# A helical minibinder for Mycobacterium XerC

The starting design was a 72-residue minibinder that laid two helices against the site-specific recombinase XerC from Mycobacterium. All structures and outcomes described here came from computation, and none was measured in an experiment.

The target sequence, possibly a single domain of the protein: MLVPEESRIAAAQSYIDALVSHDGDSVPFAARCTRVEQGIKNGFSGNHLRRSMNRGPQYRFLVDTTPPDYRVDGDLVHAAYTVLTKAAFGARRLAARVNETFVIPGESSSGKAEIHHIKVRFQPFIQQRR

The starting binder: QKKKLTEEEDEVLEAVHDALTEALEKVLNAIEAEDEANNDGGELSDESKLKEVIAFVIFKVLQRIVLRALQQ

Here is the predicted structure of the unmutated complex.
């Protein structure tokens, strides 16, 4: 069954929202979903990723994201955005530029968008006066 | 079988990732508890924020070193 492009973008957005909301149960992870961060595999299944987002202390450090710029290319959904951390010191805040690729097939047996793989690269920087 | 061996490797990597995140959680909880005892109200002190940044950086470095070593 075909999966609408808007549904695939919404699935990616649900993951990015969960970085801050910590509601990993709202994200449509495929059962065998995997994640690679900076070239290192650190997500091993849908259950592991869901659990990590629900309870993982590393996500407590993230307080906001900018609206992502999306680009769709076949089964890939690319998102570019900035994540903001709670590490704010006066007018400066630790942030990161994120380039994230989701494998979200344009066809599935249910017709619903599912995330099968997440590849992320991020670049830390100091954001001024935000 | 190759698929079965990969699953065992992933189970070990998942367990290691869980252990690293549990360690991070304990460190963050201790920092926050000490800050609460010393600084009533609201946001973490700048000193405690710096400690949490350092803990997070150490976590990312350990995650990279350990998981990469086990994935090779």
């Amino acid at each position: 069954m075909l999966v609408p492009e808007e549904s695939r973008i919404a699935a990616a957005q649900s993951y990015i929202d969960a970085l801050v909301s910590h509601d990993g149960d709202s994200v449509p992870f495929a059962a065998r979903c995997t994640r690679v961060e900076q070239g290192i595999k650190n997500g091993f299944s849908g259950n592991h990723l869901r659990r990590s987002m629900n309870r993982g202390p590393q996500y407590r450090f993230l307080v906001d994201t900018t609206p992502p710029d999306y680009r769709v290319d076949g089964d890939l959904v690319h998102a570019a955005y900035t994540v903001l951390t709670k590490a704010a010191f006066g007018a400066r805040r630790l942030a990161a530029r994120v380039n994230e690729t989701f494998v979200i097939p344009g066809e599935s047996s249910s017709g619903k968008a599912e995330i099968h793989h997440i590849k992320v690269r991020f670049q830390p920087f100091i954001q001024q006066r935000r | 079988q190759k698929k079965k061996l990969t699953e065992e490797e992933d189970e070990v990597l998942e367990a290691v990732h869980d252990a690293l995140t549990e360690a991070l959680e304990k460190v963050l909880n201790a920092i926050e508890a000490e800050d609460e005892a010393n600084n009533d109200g609201g946001e973490l002190s700048d000193e405690s924020k710096l400690k949490e940044v350092i803990a997070f950086v150490i976590f990312k470095v350990l995650q990279r070193i350990v998981l990469r070593a086990l994935q090779q």

Along the binder's first helix, Asp10, Glu14 and Asp18 paired with the target's basic Lys41 and Arg51, while Leu13 and His17 met the rings of target Phe44 and His48. Farther on, Thr21, Leu24, Glu25 and Leu28 gathered around target Pro57. The second helix ran back, setting Val53 and Phe56 against target Phe61. Its Lys60 and Gln63 made polar contacts with target Glu37, and Gln63 and Leu67 both reached target Asn42. In what follows, swaps are always in the binder, and target residues are marked as such.

Candidate 1. Leu13→Val + Leu67→Arg was predicted to bind far more weakly than the starting design, which remained the current lead. Val13 still rested on target Phe44. On the second helix, Arg67 kept the leucine's contact with target Ile40 but lost target Asn42, and His17 moved off target His48 toward target Asn42 and Phe44. A long, charged side chain may have suited this strand surface poorly, though the swaps were not tested separately.

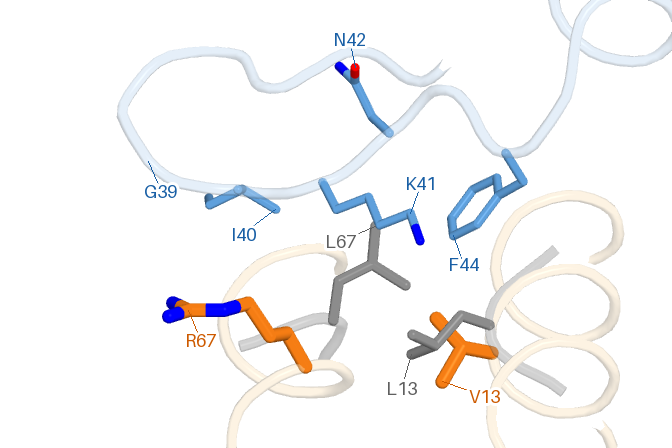
Leu67→Arg and Leu13→Val near target Ile40, Asn42 and Phe44, with old side chains in gray, new ones in orange and target residues in blue. Throughout, dashed lines are the polar contacts of just the one model drawn; the description keeps to bonds found in a majority of the models.

Candidate 2. Asp18→Glu + Leu24→Ser was computed to be highly unfavorable. Glu18 preserved the salt bridge to target Arg51 and also leaned on target His48. Leu24, in the middle of the first helix, had covered target Pro57 and Gln58, whereas serine only grazed the proline. Losing that nonpolar cover seemed the likelier cause, and a new salt bridge from Glu25 to target Arg55 did not rescue the design.

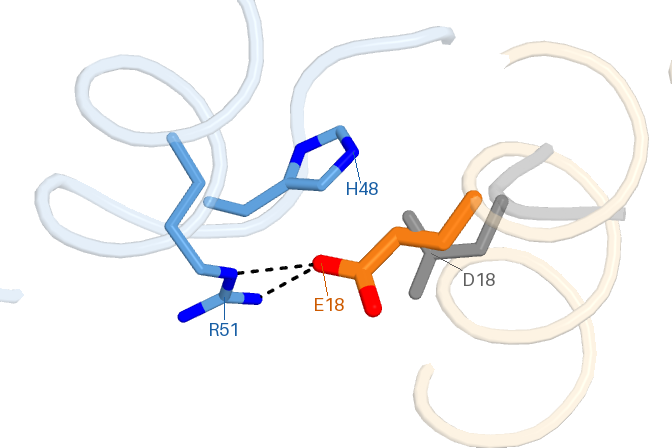
Asp18→Glu beside target His48 and Arg51.

Candidate 3. With Glu25→Val + Gln63→Ser, the design was expected to be a much weaker binder. Valine lay against target Pro57, as the glutamate had. Gln63 had hydrogen-bonded to target Glu37 and Asn42, but serine made no lasting contact, and nearby Leu67 came away from target Ile40. Serine is also polar, so the missing property was probably glutamine's reach.

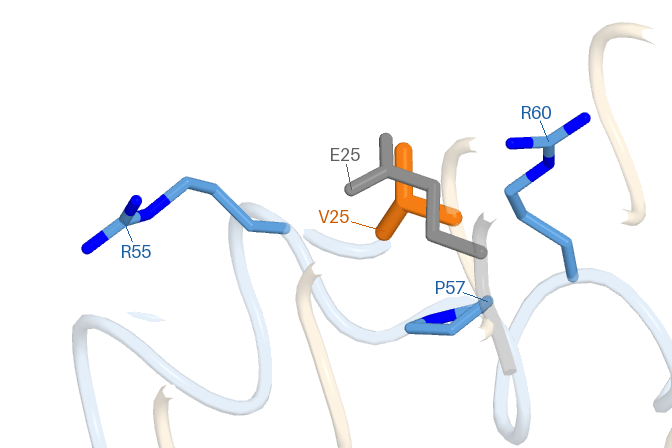
Glu25→Val with target Arg55, Pro57 and Arg60.

Candidate 4. His17→Tyr + Thr21→Ser + Asn29→Glu + Leu67→Val was predicted to weaken binding sharply. The binder could not be placed reliably, so only the old contacts offered clues. His17 had engaged target His48, Thr21 had touched target Pro57, Asn29 had hydrogen-bonded to target Arg60, and Leu67 had covered target Ile40 and Asn42. With changes spread so widely, no single swap could be blamed.

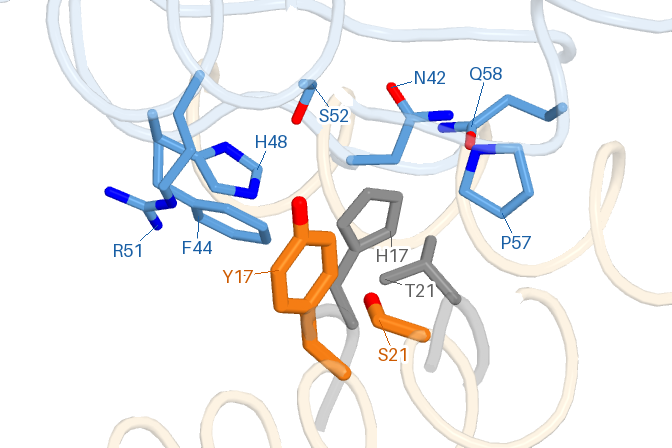
His17→Tyr and Thr21→Ser, laid onto the earlier design's pose, near target Phe44, His48, Pro57 and Gln58.

Candidate 5. Much weaker binding was predicted for Glu25→Trp + Leu28→Tyr + Glu52→Asp + Lys60→His. Both new aromatic residues on the first helix met target Pro57, with Trp25 extending to target Arg60, and Asp52 retained the salt bridge to target Lys86. His60 scarcely reached target Glu37, the lysine's former charge partner, and Asp10 left target Phe44. Giving up the lysine's salt bridge with nothing in its place may have hurt, as may the bulk around the proline.

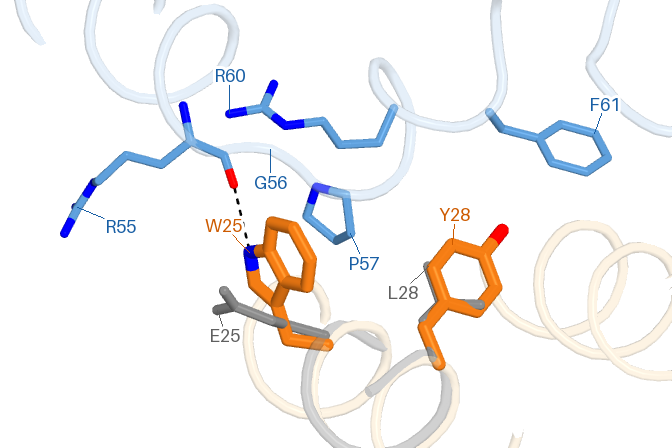
Glu25→Trp and Leu28→Tyr around target Pro57, Arg60 and Phe61.

Candidate 6. Phe56→Met + Lys60→Ser + Gln63→Glu + Arg68→Pro, all on the second helix, was computed to be very unfavorable. No dependable arrangement of the complex emerged. Lys60 and Gln63 had both engaged target Glu37, so removing a positive charge and adding a negative one there could have caused repulsion. Proline may also have distorted the helix where Arg68 had met target Ile40, while methionine replaced the ring that had faced target Gln58 and Phe61.

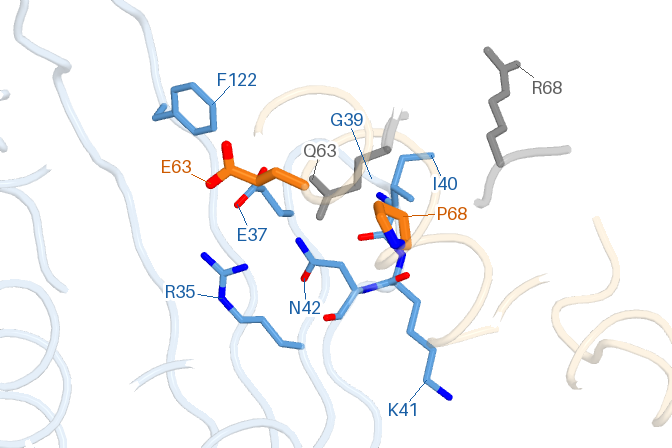
Gln63→Glu and Arg68→Pro, superimposed on the earlier design's pose, with target Glu37, Ile40 and Asn42.

Candidate 7. The design carrying Glu25→Lys + Leu50→Asp + Gln63→Ser + Leu67→Ile was predicted to bind far more weakly. Its position on the target was uncertain. It again shortened Gln63, the partner of target Glu37 and Asn42, and it reshaped Leu67 one turn away. It also reversed a charge beside target Pro57 and put an acid near target Phe89, either of which might have contributed.

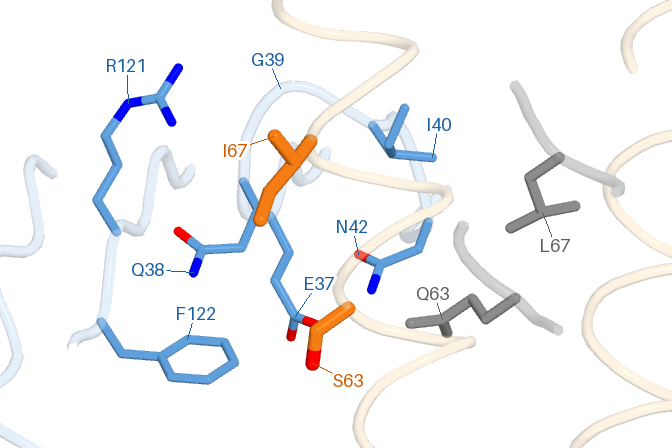
Leu67→Ile and Gln63→Ser in the earlier design's pose, near target Glu37, Ile40, Asn42 and Phe122.

Candidate 8. Asp10→His + Leu13→Asn + Glu14→Gln + Leu28→Pro was expected to give a much weaker binder. The complex could not be modelled with confidence. The swaps removed the acids that had paired with target Lys41 and Arg51, along with the leucine on target Phe44. Proline lacks the backbone hydrogen that a helix uses for bonding, so it may also have bent the first helix opposite target Pro57.

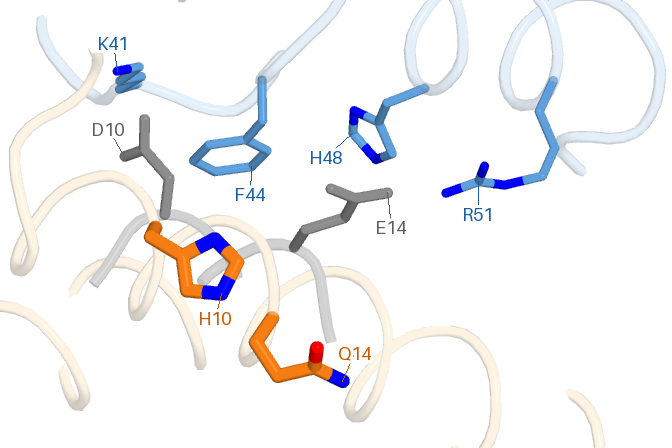
Glu14→Gln and Asp10→His, laid onto the earlier design's pose, facing target Lys41, Phe44, His48 and Arg51.

Candidate 9. Asp18→Ser + Leu50→Phe was predicted to weaken binding, though less severely than the preceding candidates. Ser18 gave up the salt bridge to target Arg51 and found no other steady partner. Phe50 only brushed target Phe89, as leucine had, so the lost charge pair was the more plausible explanation.

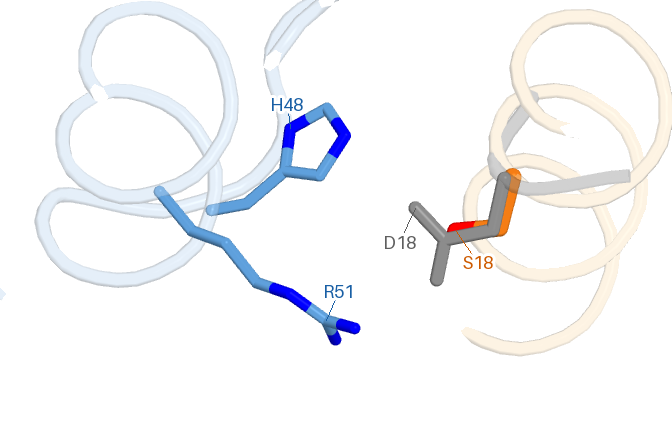
Asp18→Ser opposite target His48 and Arg51.

Candidate 10. For Leu24→Val + Leu50→Pro, the computed result was strongly unfavorable. There was no trustworthy placement from which to read new contacts. Valine is shorter than the leucine that had spanned target Pro57 and Gln58, and less at home in a helix. Leu50 had hardly engaged the target, so any harm from proline there probably came through the second helix itself.

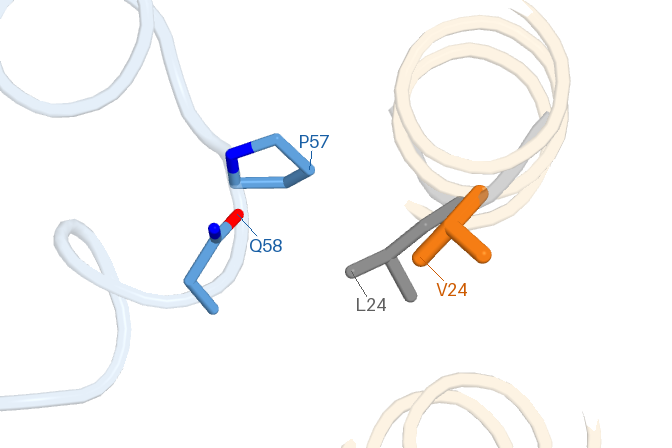
Leu24→Val next to target Pro57 and Gln58.

Candidate 11. Lys2→Val + His17→Tyr + Lys60→Tyr + Arg64→Gln was predicted to bind more tightly, and it became the current lead with all its swaps carried forward. Where His17 had engaged only target His48, Tyr17 lay across target Asn42, Phe44 and His48 and hydrogen-bonded to target Gln58. Tyr60 exchanged the salt bridge to target Glu37 for contact with target Phe61 and a hydrogen bond to the backbone of target Gln58. Gln64 moved the arginine's backbone hydrogen bond from target Gln38 to Glu37 and settled against target Gln38 and Ile40, while Val2 stayed clear of the interface. Tyrosine's broad ring and polar tip plausibly suited this mixed surface, but no swap was isolated, and Tyr17 had not been enough in candidate 4.

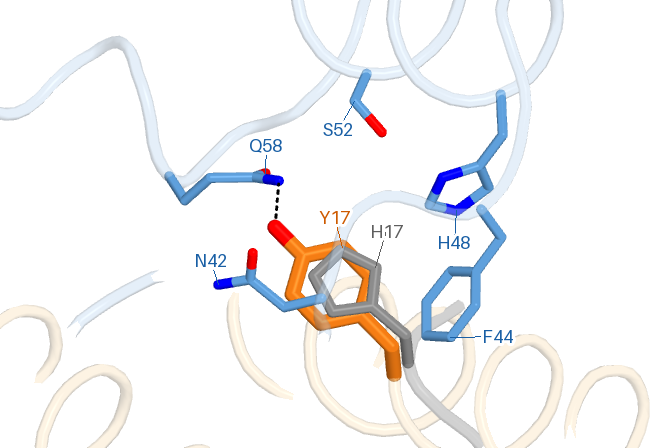
His17→Tyr among target Asn42, Phe44, His48 and Gln58.

Candidate 12. Against the new current lead, Asp10→Ser + Asp18→Ser + Leu50→Trp + Leu67→Phe was expected to be a far weaker binder. How it sat could not be established. The serines replaced acids that had held target Lys41 by a salt bridge and target His48 by a hydrogen bond. Larger rings replaced the leucines on target Phe89 and Ile40, so lost polar contacts and crowding were both possible causes.

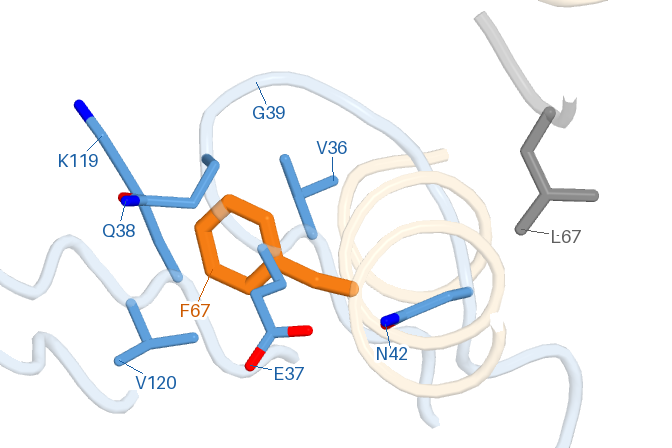
Leu67→Phe, superimposed on the earlier design's pose, near target Glu37, Gln38, Gly39 and Asn42.

Candidate 13. Leu5→His + Asp10→Met + Tyr17→Val + Arg68→Gln was predicted to weaken binding greatly. This design also lacked a reliable placement. Valine could hardly have matched the tyrosine's spread over target Asn42, Phe44 and His48, and it had no hydroxyl for target Gln58. Leu5 had been marginal, but Asp10 had paired with target Lys41 and Arg68 had engaged target Gln38 and Ile40, so the cause may have been shared.

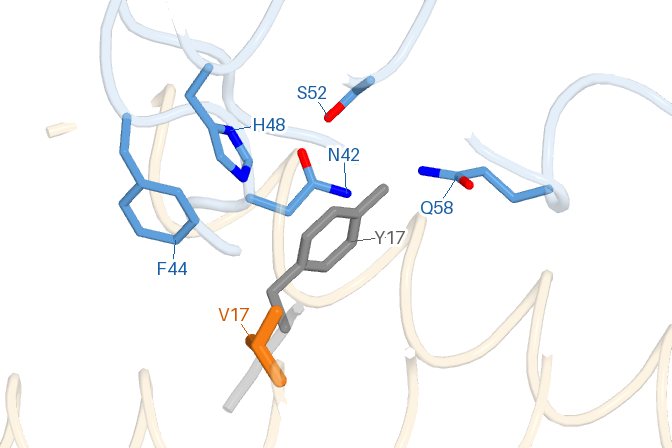
Tyr17→Val in the earlier design's pose, with target Asn42, Phe44, His48 and Gln58.

Candidate 14. Glu25→Asp + Phe56→Leu left predicted binding about unchanged and was not kept. Asp25 maintained both the contact with target Pro57 and the salt bridge that Glu25 now made to target Arg60. Leu56 held on to target Gln58 and Phe61 but no longer reached target Arg60 or Lys86. Elsewhere, Glu32 gained a salt bridge to target Lys86 as Tyr60 lost its backbone hydrogen bond. Shorter side chains of similar character apparently sufficed at these positions.

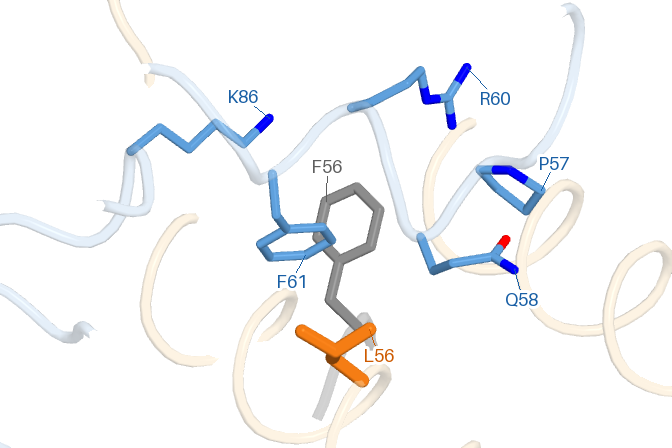
Phe56→Leu with target Gln58, Arg60, Phe61 and Lys86.

Candidate 15. Leu13→Ser + Glu22→Ala was computed to be favorable, and both swaps passed into the current lead. Ser13 still touched target Phe44, and position 22 had no steady partner before or after, so the local contacts did not explain the gain. Farther away, Leu28 returned to target Pro57 and Glu32 formed salt bridges with target Arg60 and Lys86. Meanwhile Val53 left target Ala87, Phe56 left target Arg60, and Tyr60 lost its bond to the backbone of target Gln58. A small resettling of the helices may have been responsible.

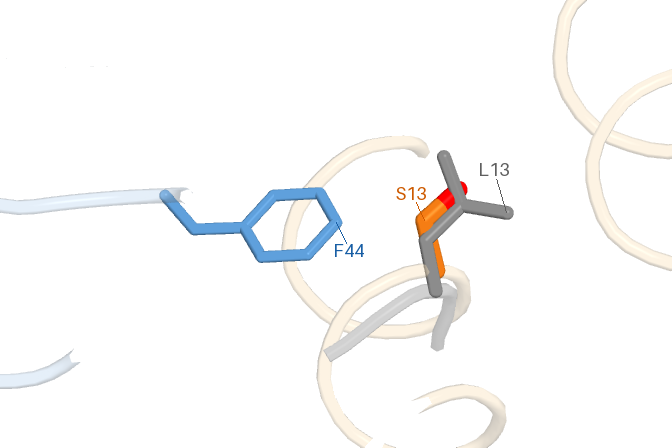
Leu13→Ser beside target Phe44.

Candidate 16. Asp46→Pro + Phe56→Leu was expected to bind about as well as the current lead, which stayed in place. Pro46 made only glancing contact with target Phe89, where the aspartate had rested. It lay near the start of the second helix, where proline is generally easier to accommodate. Leu56 again covered target Gln58 and Phe61, and that target ring gained Leu28 and Glu52 as neighbors while losing Val53. Position 56 thus seemed not to need an aromatic ring.

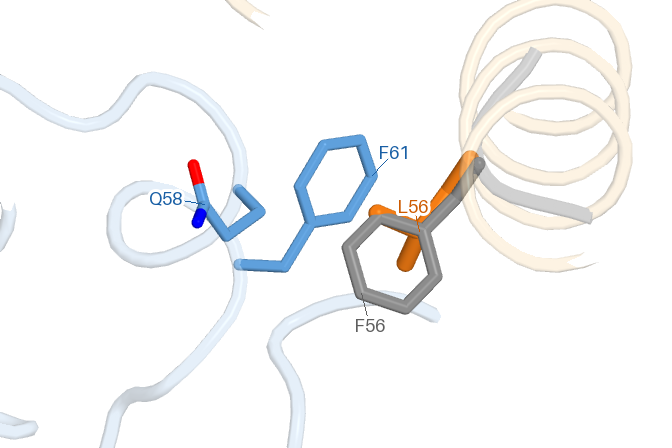
Phe56→Leu facing target Gln58 and Phe61.

Candidate 17. A large loss of binding was predicted for Asp10→Asn + Glu14→Gln + Asp46→Ser + Gln63→Arg. The binder shifted on the target. Asn10 and Gln14 made none of the acids' contacts with target Lys41, Phe44, His48 and Arg51, and Ser46 left target Phe89. Arg63 merely skimmed target Gln58, whereas glutamine had engaged target Ile40 and Asn42, and Tyr17 lost its hold on target Asn42 and His48. Since the amides at positions 10 and 14 kept roughly the acids' shape, charge may have mattered there, though the bulky arginine could also have driven the shift.

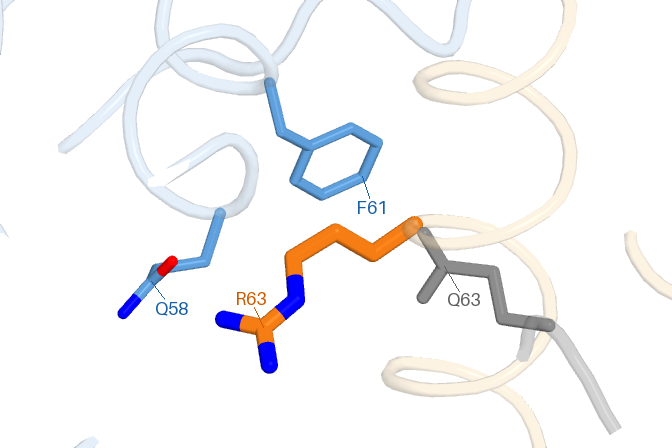
Gln63→Arg near target Gln58 and Phe61, with the old binder laid onto the new pose.

Candidate 18. Ser13→Trp + Leu24→Thr + Leu28→Trp + Tyr60→His was predicted to bind much more weakly. Trp13 stayed on target Phe44, Trp28 reached target Phe61 as well as Pro57, and His60 touched target Phe122, as Tyr60 did in the current lead. Thr24, however, kept target Pro57 but lost Gln58, and the binder's Gln63 and Arg68 both came off target Ile40. The larger rings may have disturbed the fit, and shortening Leu24 was again a suspect.

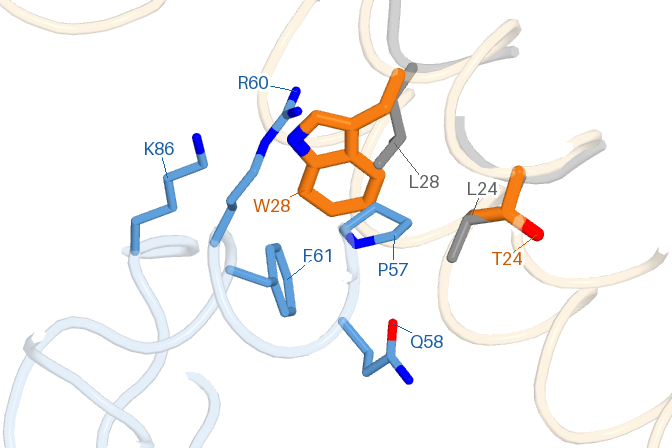
Leu28→Trp and Leu24→Thr around target Pro57, Gln58 and Phe61.

The best design overall was candidate 15, which was expected to be a stronger binder than the start and had a confidently modelled interface. It carried Lys2→Val + Leu13→Ser + His17→Tyr + Glu22→Ala + Lys60→Tyr + Arg64→Gln.

Its sequence: QVKKLTEEEDEVSEAVYDALTAALEKVLNAIEAEDEANNDGGELSDESKLKEVIAFVIFYVLQQIVLRALQQ

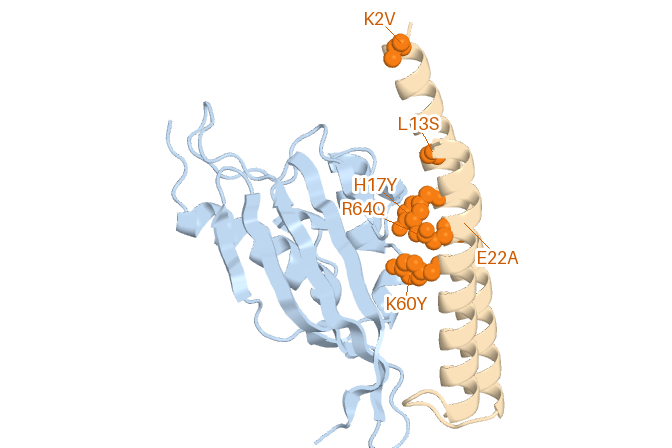
The whole final complex, with the target in pale blue, the binder in pale orange and the side chains that differ from the start as orange spheres.

What, then, did this target want? Because swaps always came in groups, the preferences at single positions remained inferences. On the first helix, the predictions favored acids at positions 10, 14 and 18, facing target Lys41, Arg51 and His48. They favored tyrosine at 17, linking target Asn42, His48 and Gln58, and leucine at 24, covering target Pro57 and Gln58. Acids at 25 and 32 complemented target Arg60 and Lys86, while position 13 did not need a large nonpolar residue.

On the second helix, the predictions favored a nonpolar side chain at 56 against target Phe61, with leucine serving about as well as phenylalanine. The preferred design had tyrosine at 60 beside target Phe122, and glutamines at 63 and 64 to hydrogen-bond with target Asn42 and the nearby target backbone. Leucine at 67 completed the cover over target Ile40.

The predictions argued against replacing the binder's Leu24, Gln63 or Leu67, since every candidate that did so fared far worse. They also disfavored designs that neutralized the early acids of the first helix, crowded target Pro57 with large rings, or put proline within a helix beyond its opening turn.